# An antibody against the strands and loop of a DUF6968 protein

The target was a DUF6968 domain-containing protein from the bacterium Brevundimonas sp., and the sequence used may be just one domain of it.

Target sequence: MSELVCDREFTGEIDGVERRIVVEWMKPHRERGDWRCDWVIHGLGDDPRQGHAFGVDSAQALLLAMGAVRGVVEHEAPKIRWLSADHGLGLPAIPEQ

The binder was an antibody Fv, with paired heavy and light variable domains.

Starting design: VH: DVQLQESGPGLVKPSQSLSLTCTVTGYSLTGIYALNWIRQFPGNKLEWMGYINSDGNIYYNPSLKSRISITRDTSKNQFFLQLNSVTTEDTATYYCAISVNSKQYWGQGTLVTVSA VL: DIVLTQSPTIMSVSPGEKVTLTCSASSSIRTVYLYWYQQKPGSSPKVWIYSTSNLASGVPARFSGSGSGTSYSLTISSMEAEDAASYFCLQATISTRTFGGGTKLELK

Modelled complex:
């Protein structure tokens, strides 16, 4: 059973209508030698949007999962905000390597 | 346009295994998706059976966990349901449904009757 | 495990009347988990409302959804013939999906 570790609520306009988006990050766990963090976005469309990130430890897996969600939300719902338009999404950018 | 087609035997004998295939066309399964199996009993009740997502993770309904197996063959865009040790109470219409780009698509369903 | 209860099992309504369908959860759920499906005879179910209150694409504006905690509803402001169908609520999380028992909505 997946365990929630943290979440975030966003609001804003999707297709001209004010919508509420909730992101949930699941507790990172070991999978085949890597650490995996699953995530889900509710409210983007008529089915939850799911994904994951891998890291070398649980902290990196969670960090990269937050970056992955940032990318999805910015691409698919660019008018969504956290707190206000001036805050951005409050999620980390993924550094280029 | 995404299309789903369920296929398999319409009649299965008690104690045997029910096996179904879902074939997905009109979409290249290279992105994020989730393929669900759902069944609907003669009294119209719906039961989610499980899903397999694009990274291979599988989630089962706990009530079926000892009897169910969901697998896939991505080279053929096919997904499989196996339900073991069936009884007449497994008689239902079986659907596959896929989520792509946060939108759901459903097959037409196929009736499977479990009868001696 | 969560149980979703829908009652009544069958509801008959005259054209033009307001309809309210209810879905009760055995314990509190987040509003973003709650869905409604419409199903007409001979067809597969279709998602109708997602995240409690968001209408799926193509759903007429006479439909609305609301609720929180353990109590959720689907409302039709004025019944039309094409709205006769079965309606199911569903809870969807990353790991589980649970349907309610359904309400069949009929024209009187």
């Amino acid at each position: 059973m997946s365990e929630l570790v943290c979440d975030r609520e966003f609001t804003g306009e999707i297709d001209g209508v004010e919508r509420r988006i909730v992101v949930e990050w699941m507790k990172p766990h070991r999978e085949r030698g890597d650490w995996r963090c699953d995530w889900v976005i509710h409210g983007l469309g008529d089915d939850p949007r799911q994904g994951h990130a891998f890291g070398v430890d649980s902290a990196q897996a969670l960090l990269l999962a937050m970056g992955a969600v940032r990318g999805v939300v910015e691409h698919e719902a660019p008018k969504i905000r956290w707190l206000s338009a001036d805050h951005g999404l409050g999620l980390p950018a993924i550094p280029e390597q | 346009d995404v299309q789903l087609q369920e296929s398999g035997p319409g009649l299965v004998k008690p104690s045997q295994s029910l096996s179904l295939t879902c074939t997905v066309t009109g979409y290249s399964l290279t992105g994020i998706y989730a393929l669900n199996w759902i069944r609907q009993f003669p009294g119209n009740k719906l039961e989610w059976m499980g899903y397999i997502n694009s990274d291979g993770n599988i989630y089962y309904n706990p009530s079926l966990k000892s009897r169910i197996s969901i697998t896939r063959d991505t080279s053929k865009n096919q997904f499989f349901l196996q339900l073991n040790s069936v009884t007449t109470e497994d008689t239902a219409t079986y659907y596959c449904a896929i989520s792509v780009n946060s939108k759901q698509y459903w097959g037409q369903g196929t009736l499977v009757t479990v009868s001696a | 495990d969560i149980v979703l209860t829908q009652s009544p099992t069958i509801m008959s309504v005259s054209p033009g009347e307001k309809v309210t369908l209810t879905c009760s959860a055995s314990s509190s759920i987040r509003t973003v988990y709650l869905y409604w499906y419409q199903q007409k005879p001979g067809s597969s179910p279709k998602v109708w409302i997602y995240s409690t209150s968001n209408l799926a694409s193509g759903v007429p504006a006479r439909f609305s959804g609301s609720g929180s905690g353990t109590s959720y509803s689907l409302t039709i402001s004025s019944m039309e013939a094409e709205d006769a169908a079965s309606y199911f609520c569903l809870q969807a999380t990353i790991s589980t999906r649970t349907f309610g028992g359904g309400t069949k909505l009929e024209l009187k």

The site spanned several target strands, bearing Asp7, Arg19, Glu24, Arg36, His42, Gln50 and His52, and a loop from Gly43 to Pro48 containing the acidic pair Asp46 and Asp47. Numbering runs sequentially along each chain, not by an antibody scheme.

All structures and binding outcomes here were computed, and none was checked by experiment. Each trial was compared with the working design, the best one up to that point.

## The strands and the acidic loop

The first trial changed heavy-chain Tyr51 to Gly in CDR-H2 and light-chain Arg30 to Lys in CDR-L1. Predicted binding was much weaker. The tyrosine had hydrogen-bonded to target Gln50, and the arginine had formed salt bridges with target Asp7 and Glu24. Glycine has no side chain, and lysine keeps the charge without arginine's broad bonding head. The model could not place this variant reliably, and either change could have been responsible.

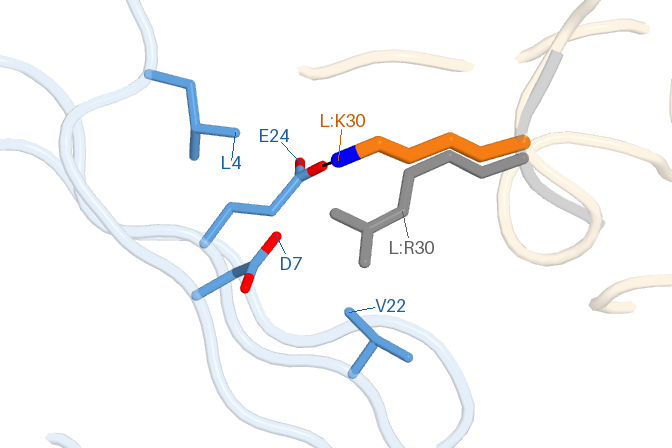
Light-chain Arg30 to Lys near target Asp7 and Glu24, with the old side chain in gray, the new one in orange and target residues in blue. Here and below, any dashes link polar atoms that lie close in one sampled model; the discussion ignores those that don't recur across predictions.

Changing heavy-chain Ser99 to Gly, in CDR-H3, was predicted to be helpful. Serine had hydrogen-bonded to target Asp47, whereas glycine only grazed it, and heavy-chain Ser102 now rested against target Leu44. Extra room or flexibility may have let the loops settle together, outweighing the lost bond. Gly99 joined the working design.

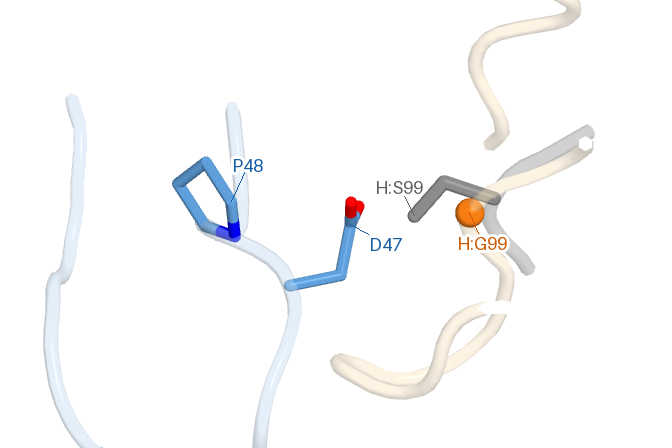
Heavy-chain Ser99 to Gly beside target Asp47 and Pro48.

Next came heavy-chain Tyr59 to Phe in CDR-H2 with light-chain Ser51 to Tyr in CDR-L2, a pair expected to reduce affinity. Neither residue at heavy-chain 59 kept contact with the target. The small serine had skimmed target His42 and Gly43, but the new tyrosine lay against target Arg20, Ile21 and Val22. Its bulk may have disturbed neighboring light-chain Tyr50, which lost a hydrogen bond to target Arg19.

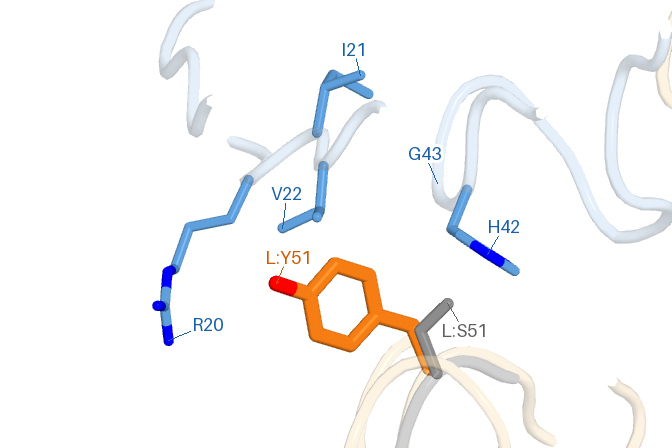
Light-chain Ser51 to Tyr among target Arg20, Ile21, Val22, His42 and Gly43.

## Around target His52, Glu24 and Arg49

With heavy-chain Asp55 to Thr in CDR-H2 and heavy-chain Asn101 to Trp in CDR-H3, the antibody was far less likely to bind, by the model. The aspartate had made a salt bridge with target Arg36 and a hydrogen bond to target His52, while the asparagine had brushed target Arg49. No dependable complex emerged. Lost charge and crowding by tryptophan were both plausible causes.

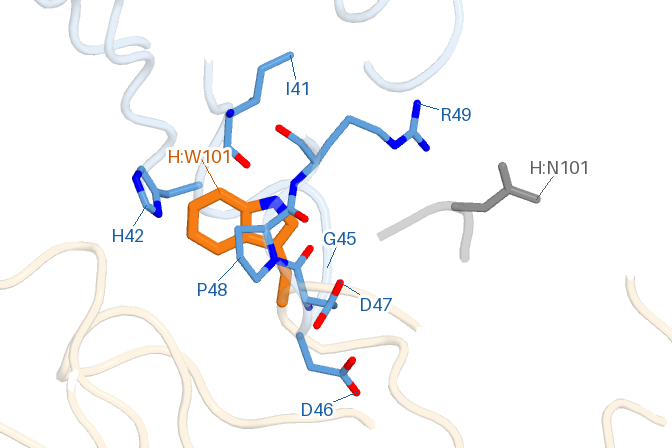
Heavy-chain Asn101 to Trp, overlaid on the earlier design's pose, near target His42, Asp47 and Arg49.

Reverting heavy-chain Gly99 to Ser while changing light-chain Tyr33 to Leu, in CDR-L1, had a strongly negative predicted effect. The tyrosine had lain against target Glu24 and His42 and donated a hydrogen bond to the glutamate, which leucine cannot do. The variant had no convincing binding position. Since the starting design had found one with the serine present, suspicion fell on the leucine.

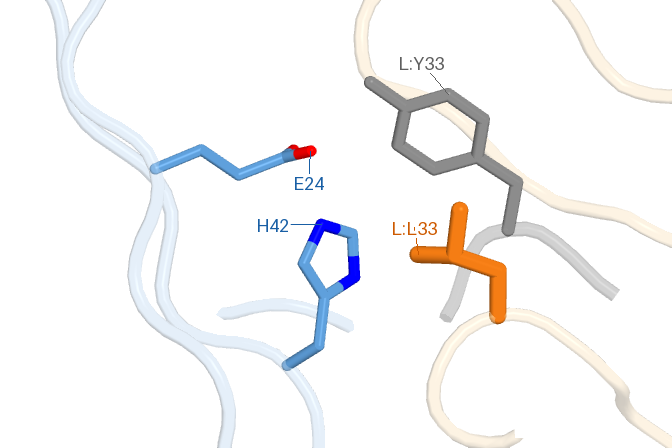
Light-chain Tyr33 to Leu beside target Glu24 and His42.

Heavy-chain Ile32 to Arg, in CDR-H1, together with light-chain Tyr33 to Asp was predicted to be very harmful. Isoleucine had only lightly touched target Arg49 and Gln50. The changes would put a positive charge near target Arg49 and a negative one near target Glu24, so either might have caused repulsion. With the placement uncertain, that remained a guess.

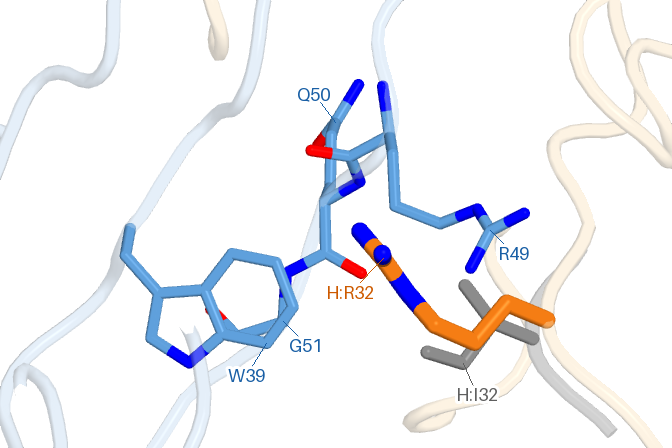
Heavy-chain Ile32 to Arg, overlaid on the earlier design's pose, near target Arg49 and Gln50.

## Light-chain positions and the edge of CDR-H2

Predicted binding weakened when light-chain Arg97, in CDR-L3, was changed to Asn. Arginine had just reached target Gln50, and asparagine made no lasting contact. So faint a contact hardly explained the result, though positive charge may have been useful near the acidic loop.

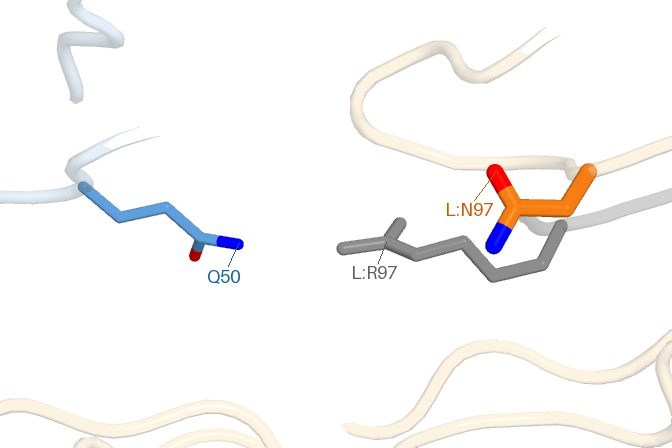
Light-chain Arg97 to Asn near target Gln50.

The framework change of light-chain Tyr50 to Gly was expected to reduce affinity sharply. The ring had covered target Gly43, Gly45 and Asp46, and the residue had hydrogen-bonded to target Arg19. Glycine kept none of this, and heavy-chain Gln104 also lost its hydrogen bonds to target Asp46. Glycines leave backbone exposed, which probably made this loop a good seat for a flat ring.

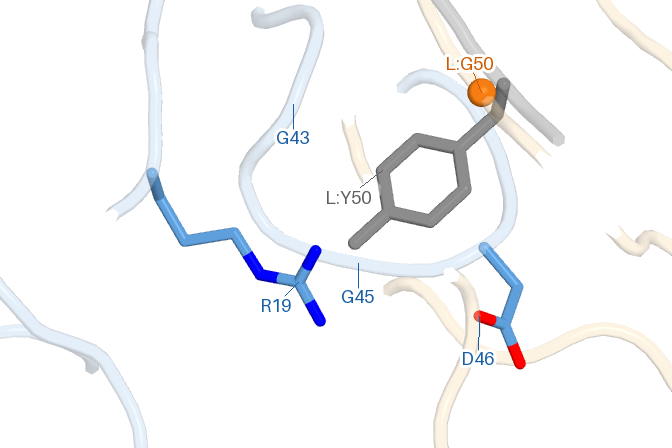
Light-chain Tyr50 to Gly beside target Arg19, Gly43, Gly45 and Asp46.

Heavy-chain Asn57 to Trp, in CDR-H2, left predicted binding about the same. A glancing contact with target Arg36 became a fuller one. Aromatic rings can pair well with arginine, but this brought no clear gain, so the asparagine stayed.

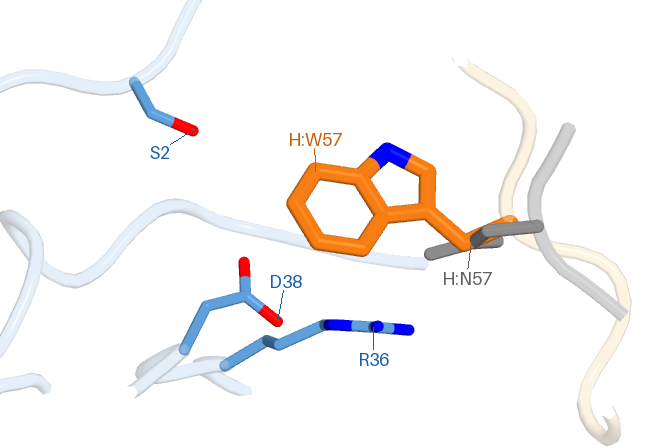
Heavy-chain Asn57 to Trp near target Arg36 and Asp38.

Changing heavy-chain Tyr59 to Leu was predicted to be harmless. Neither residue engaged the target steadily. Elsewhere, heavy-chain Tyr33 gained hydrogen bonds to target Arg36 and Asp38, while heavy-chain Tyr51 lost its bond to target Gln50. With no net benefit, the change was set aside.

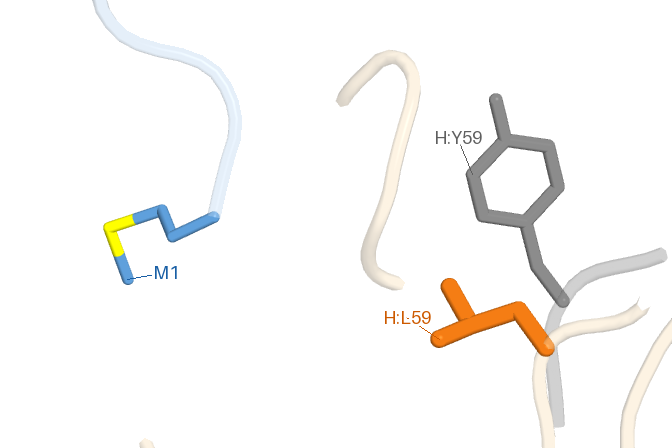
Heavy-chain Tyr59 to Leu near target Met1.

For light-chain Ser51 to Leu, the predicted effect was neutral. Leucine sat more fully against target His42 and Gly43 than serine had, without shifting to the strand that tyrosine had reached. Moderate bulk seemed to fit here but earned nothing, and the serine remained.

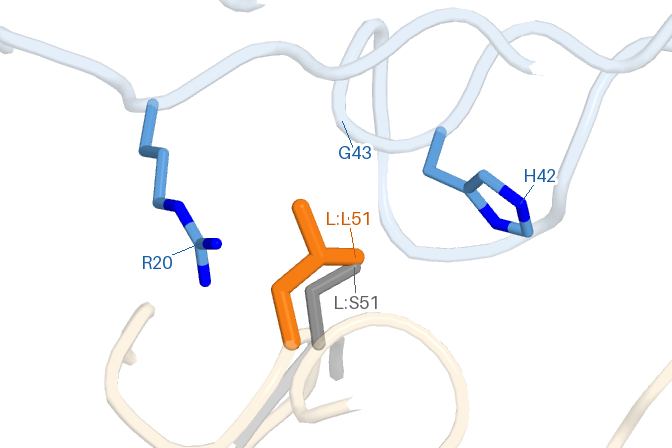
Light-chain Ser51 to Leu beside target His42 and Gly43.

## From target His52 back to the loop

Combining heavy-chain Asp55 to Asn with light-chain Tyr33 to Ile made binding less likely, by the model. Asparagine still hydrogen-bonded to target His52 and added a bond to the backbone of target Gly51, but gave up the salt bridge with target Arg36. Isoleucine lost target Glu24 and scarcely met target His42. Each change removed a bond to a charged partner, and their shares could not be separated.

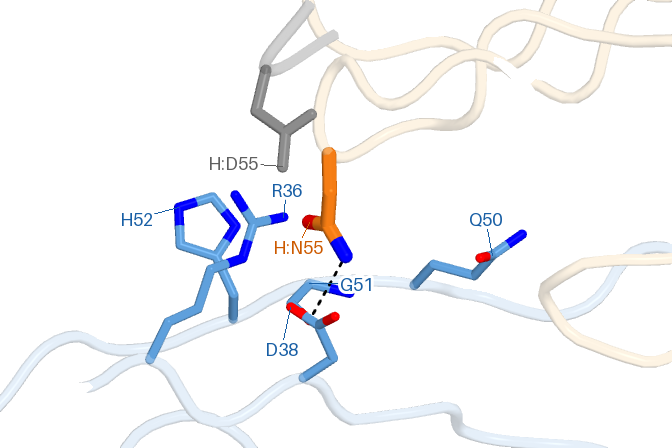
Heavy-chain Asp55 to Asn among target Arg36, Gly51 and His52.

Heavy-chain Asp55 to His with light-chain Tyr50 to Arg gave much weaker predicted binding. Histidine touched target Gly51 and His52 without the aspartate's salt bridge or hydrogen bond. Arginine gained a salt bridge with target Asp46 but brought like charge close to target Arg19. CDR-H3 also lost hydrogen bonds to the acidic loop, and the new charge pair apparently could not compensate.

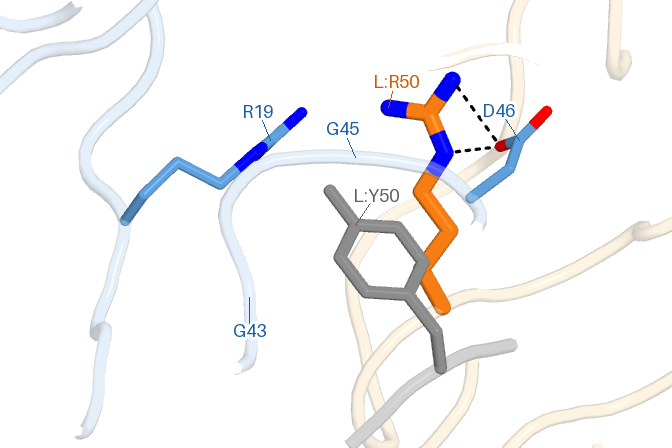
Light-chain Tyr50 to Arg near target Arg19, Gly45 and Asp46.

Heavy-chain Ile32 to Tyr, paired with light-chain Ala92 to Lys in CDR-L3, was expected to enhance affinity. Tyrosine lay against target Arg49 and Gln50, which isoleucine had only grazed. Where alanine had made no stable contact, lysine formed a salt bridge with target Asp47, hydrogen-bonded to the backbone of target Asp46 and leaned on target Pro48. Both longer side chains seemed to reach suitable partners, so neither could take sole credit. Both entered the working design.

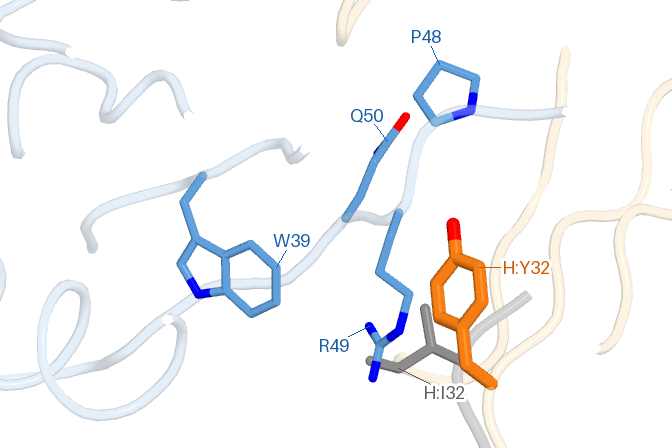
Heavy-chain Ile32 to Tyr beside target Arg49 and Gln50.

## CDR-L1 and CDR-L3

Light-chain Tyr33 to Leu, this time with light-chain Ser95 to Asp in CDR-L3, was predicted to be very harmful. Leucine kept contact with target His42 but lost target Glu24. Serine had brushed target Met1, and aspartate pressed closer and hydrogen-bonded to target Ser2. As in the earlier leucine variant, the missing tyrosine was a likely cause, though the aspartate may have contributed.

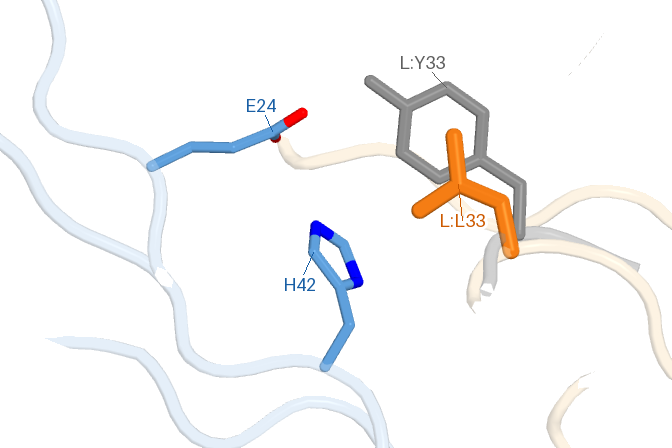
Light-chain Tyr33 to Leu next to target Glu24 and His42.

The predicted effect of light-chain Arg30 to Thr was negative. Short, neutral threonine lost the salt bridges with target Asp7 and Glu24 and found no replacement. Hydrogen bonds gained elsewhere did not make up the difference, suggesting that this acidic patch favored arginine's reach and charge.

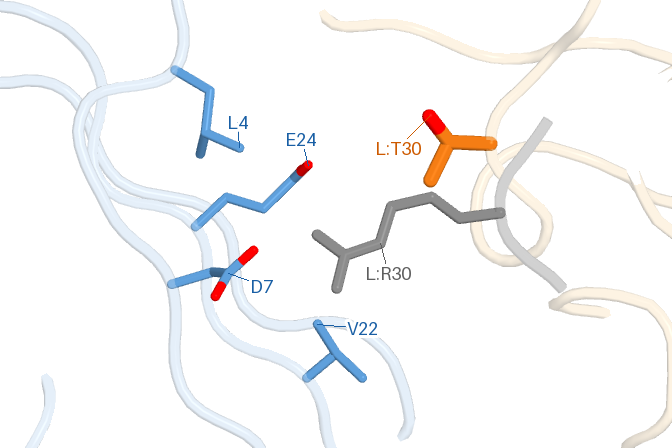
Light-chain Arg30 to Thr near target Asp7 and Glu24.

Changing light-chain Arg97 to His weakened predicted binding. In this working design the arginine formed a salt bridge with target Asp47. Histidine, shorter and mostly uncharged, stayed clear of the target, and light-chain Lys92 lost its bond to the backbone of target Asp46. Like the asparagine result, this suggested a need for positive charge here.

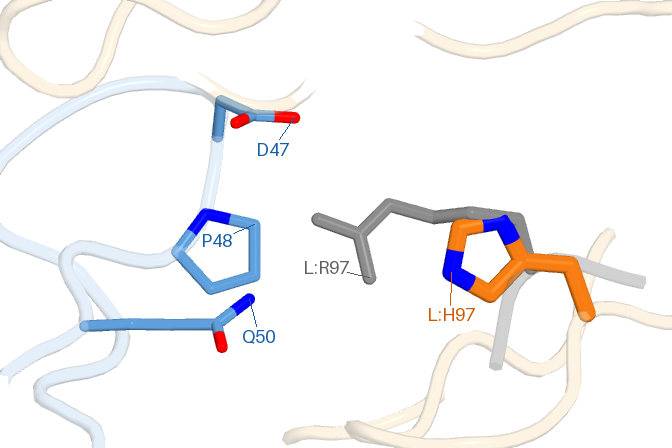
Light-chain Arg97 to His near target Asp47, Pro48 and Gln50.

## What this target wants from a binder

The best design overall carried heavy-chain Ser99 to Gly, heavy-chain Ile32 to Tyr and light-chain Ala92 to Lys. Its predicted binding was much stronger than the starting design's, though confidence in the modelled interface was only moderate.

Final design: VH: DVQLQESGPGLVKPSQSLSLTCTVTGYSLTGYYALNWIRQFPGNKLEWMGYINSDGNIYYNPSLKSRISITRDTSKNQFFLQLNSVTTEDTATYYCAIGVNSKQYWGQGTLVTVSA VL: DIVLTQSPTIMSVSPGEKVTLTCSASSSIRTVYLYWYQQKPGSSPKVWIYSTSNLASGVPARFSGSGSGTSYSLTISSMEAEDAASYFCLQKTISTRTFGGGTKLELK

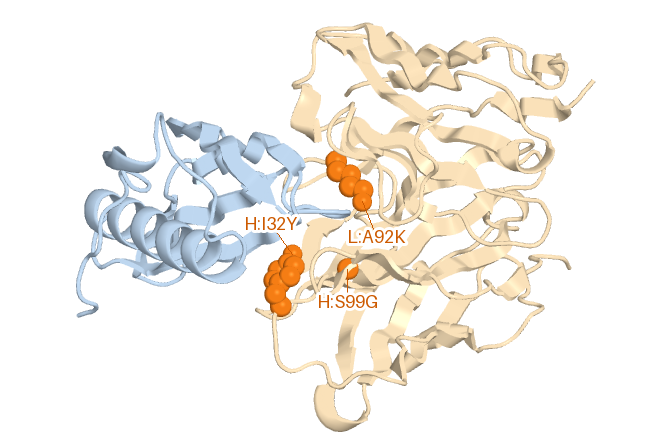
The final complex, with the target in pale blue, the binder in pale orange and side chains that differ from the start as orange spheres.

The predictions favored long, positive side chains facing the target's acids: light-chain Arg30 at Asp7 and Glu24, and light-chain Lys92 and Arg97 at Asp47. They favored tyrosine where a ring and a hydrogen bond could work together, with light-chain Tyr50 spanning the target's loop and Arg19, and light-chain Tyr33 meeting target Glu24 and His42.

On the heavy chain, they favored glycine at 99 and supported Tyr32 against target Arg49 and Gln50, and Asp55 at target His52. The support for those last two, as for light-chain Lys92, came only from paired changes.

Extra contact from heavy-chain Trp57 or light-chain Leu51 offered no predicted advantage. The changes to avoid, by the model, were replacing light-chain Tyr33 or Tyr50, removing the charge from light-chain Arg30 or Arg97, and probably placing like charges face to face.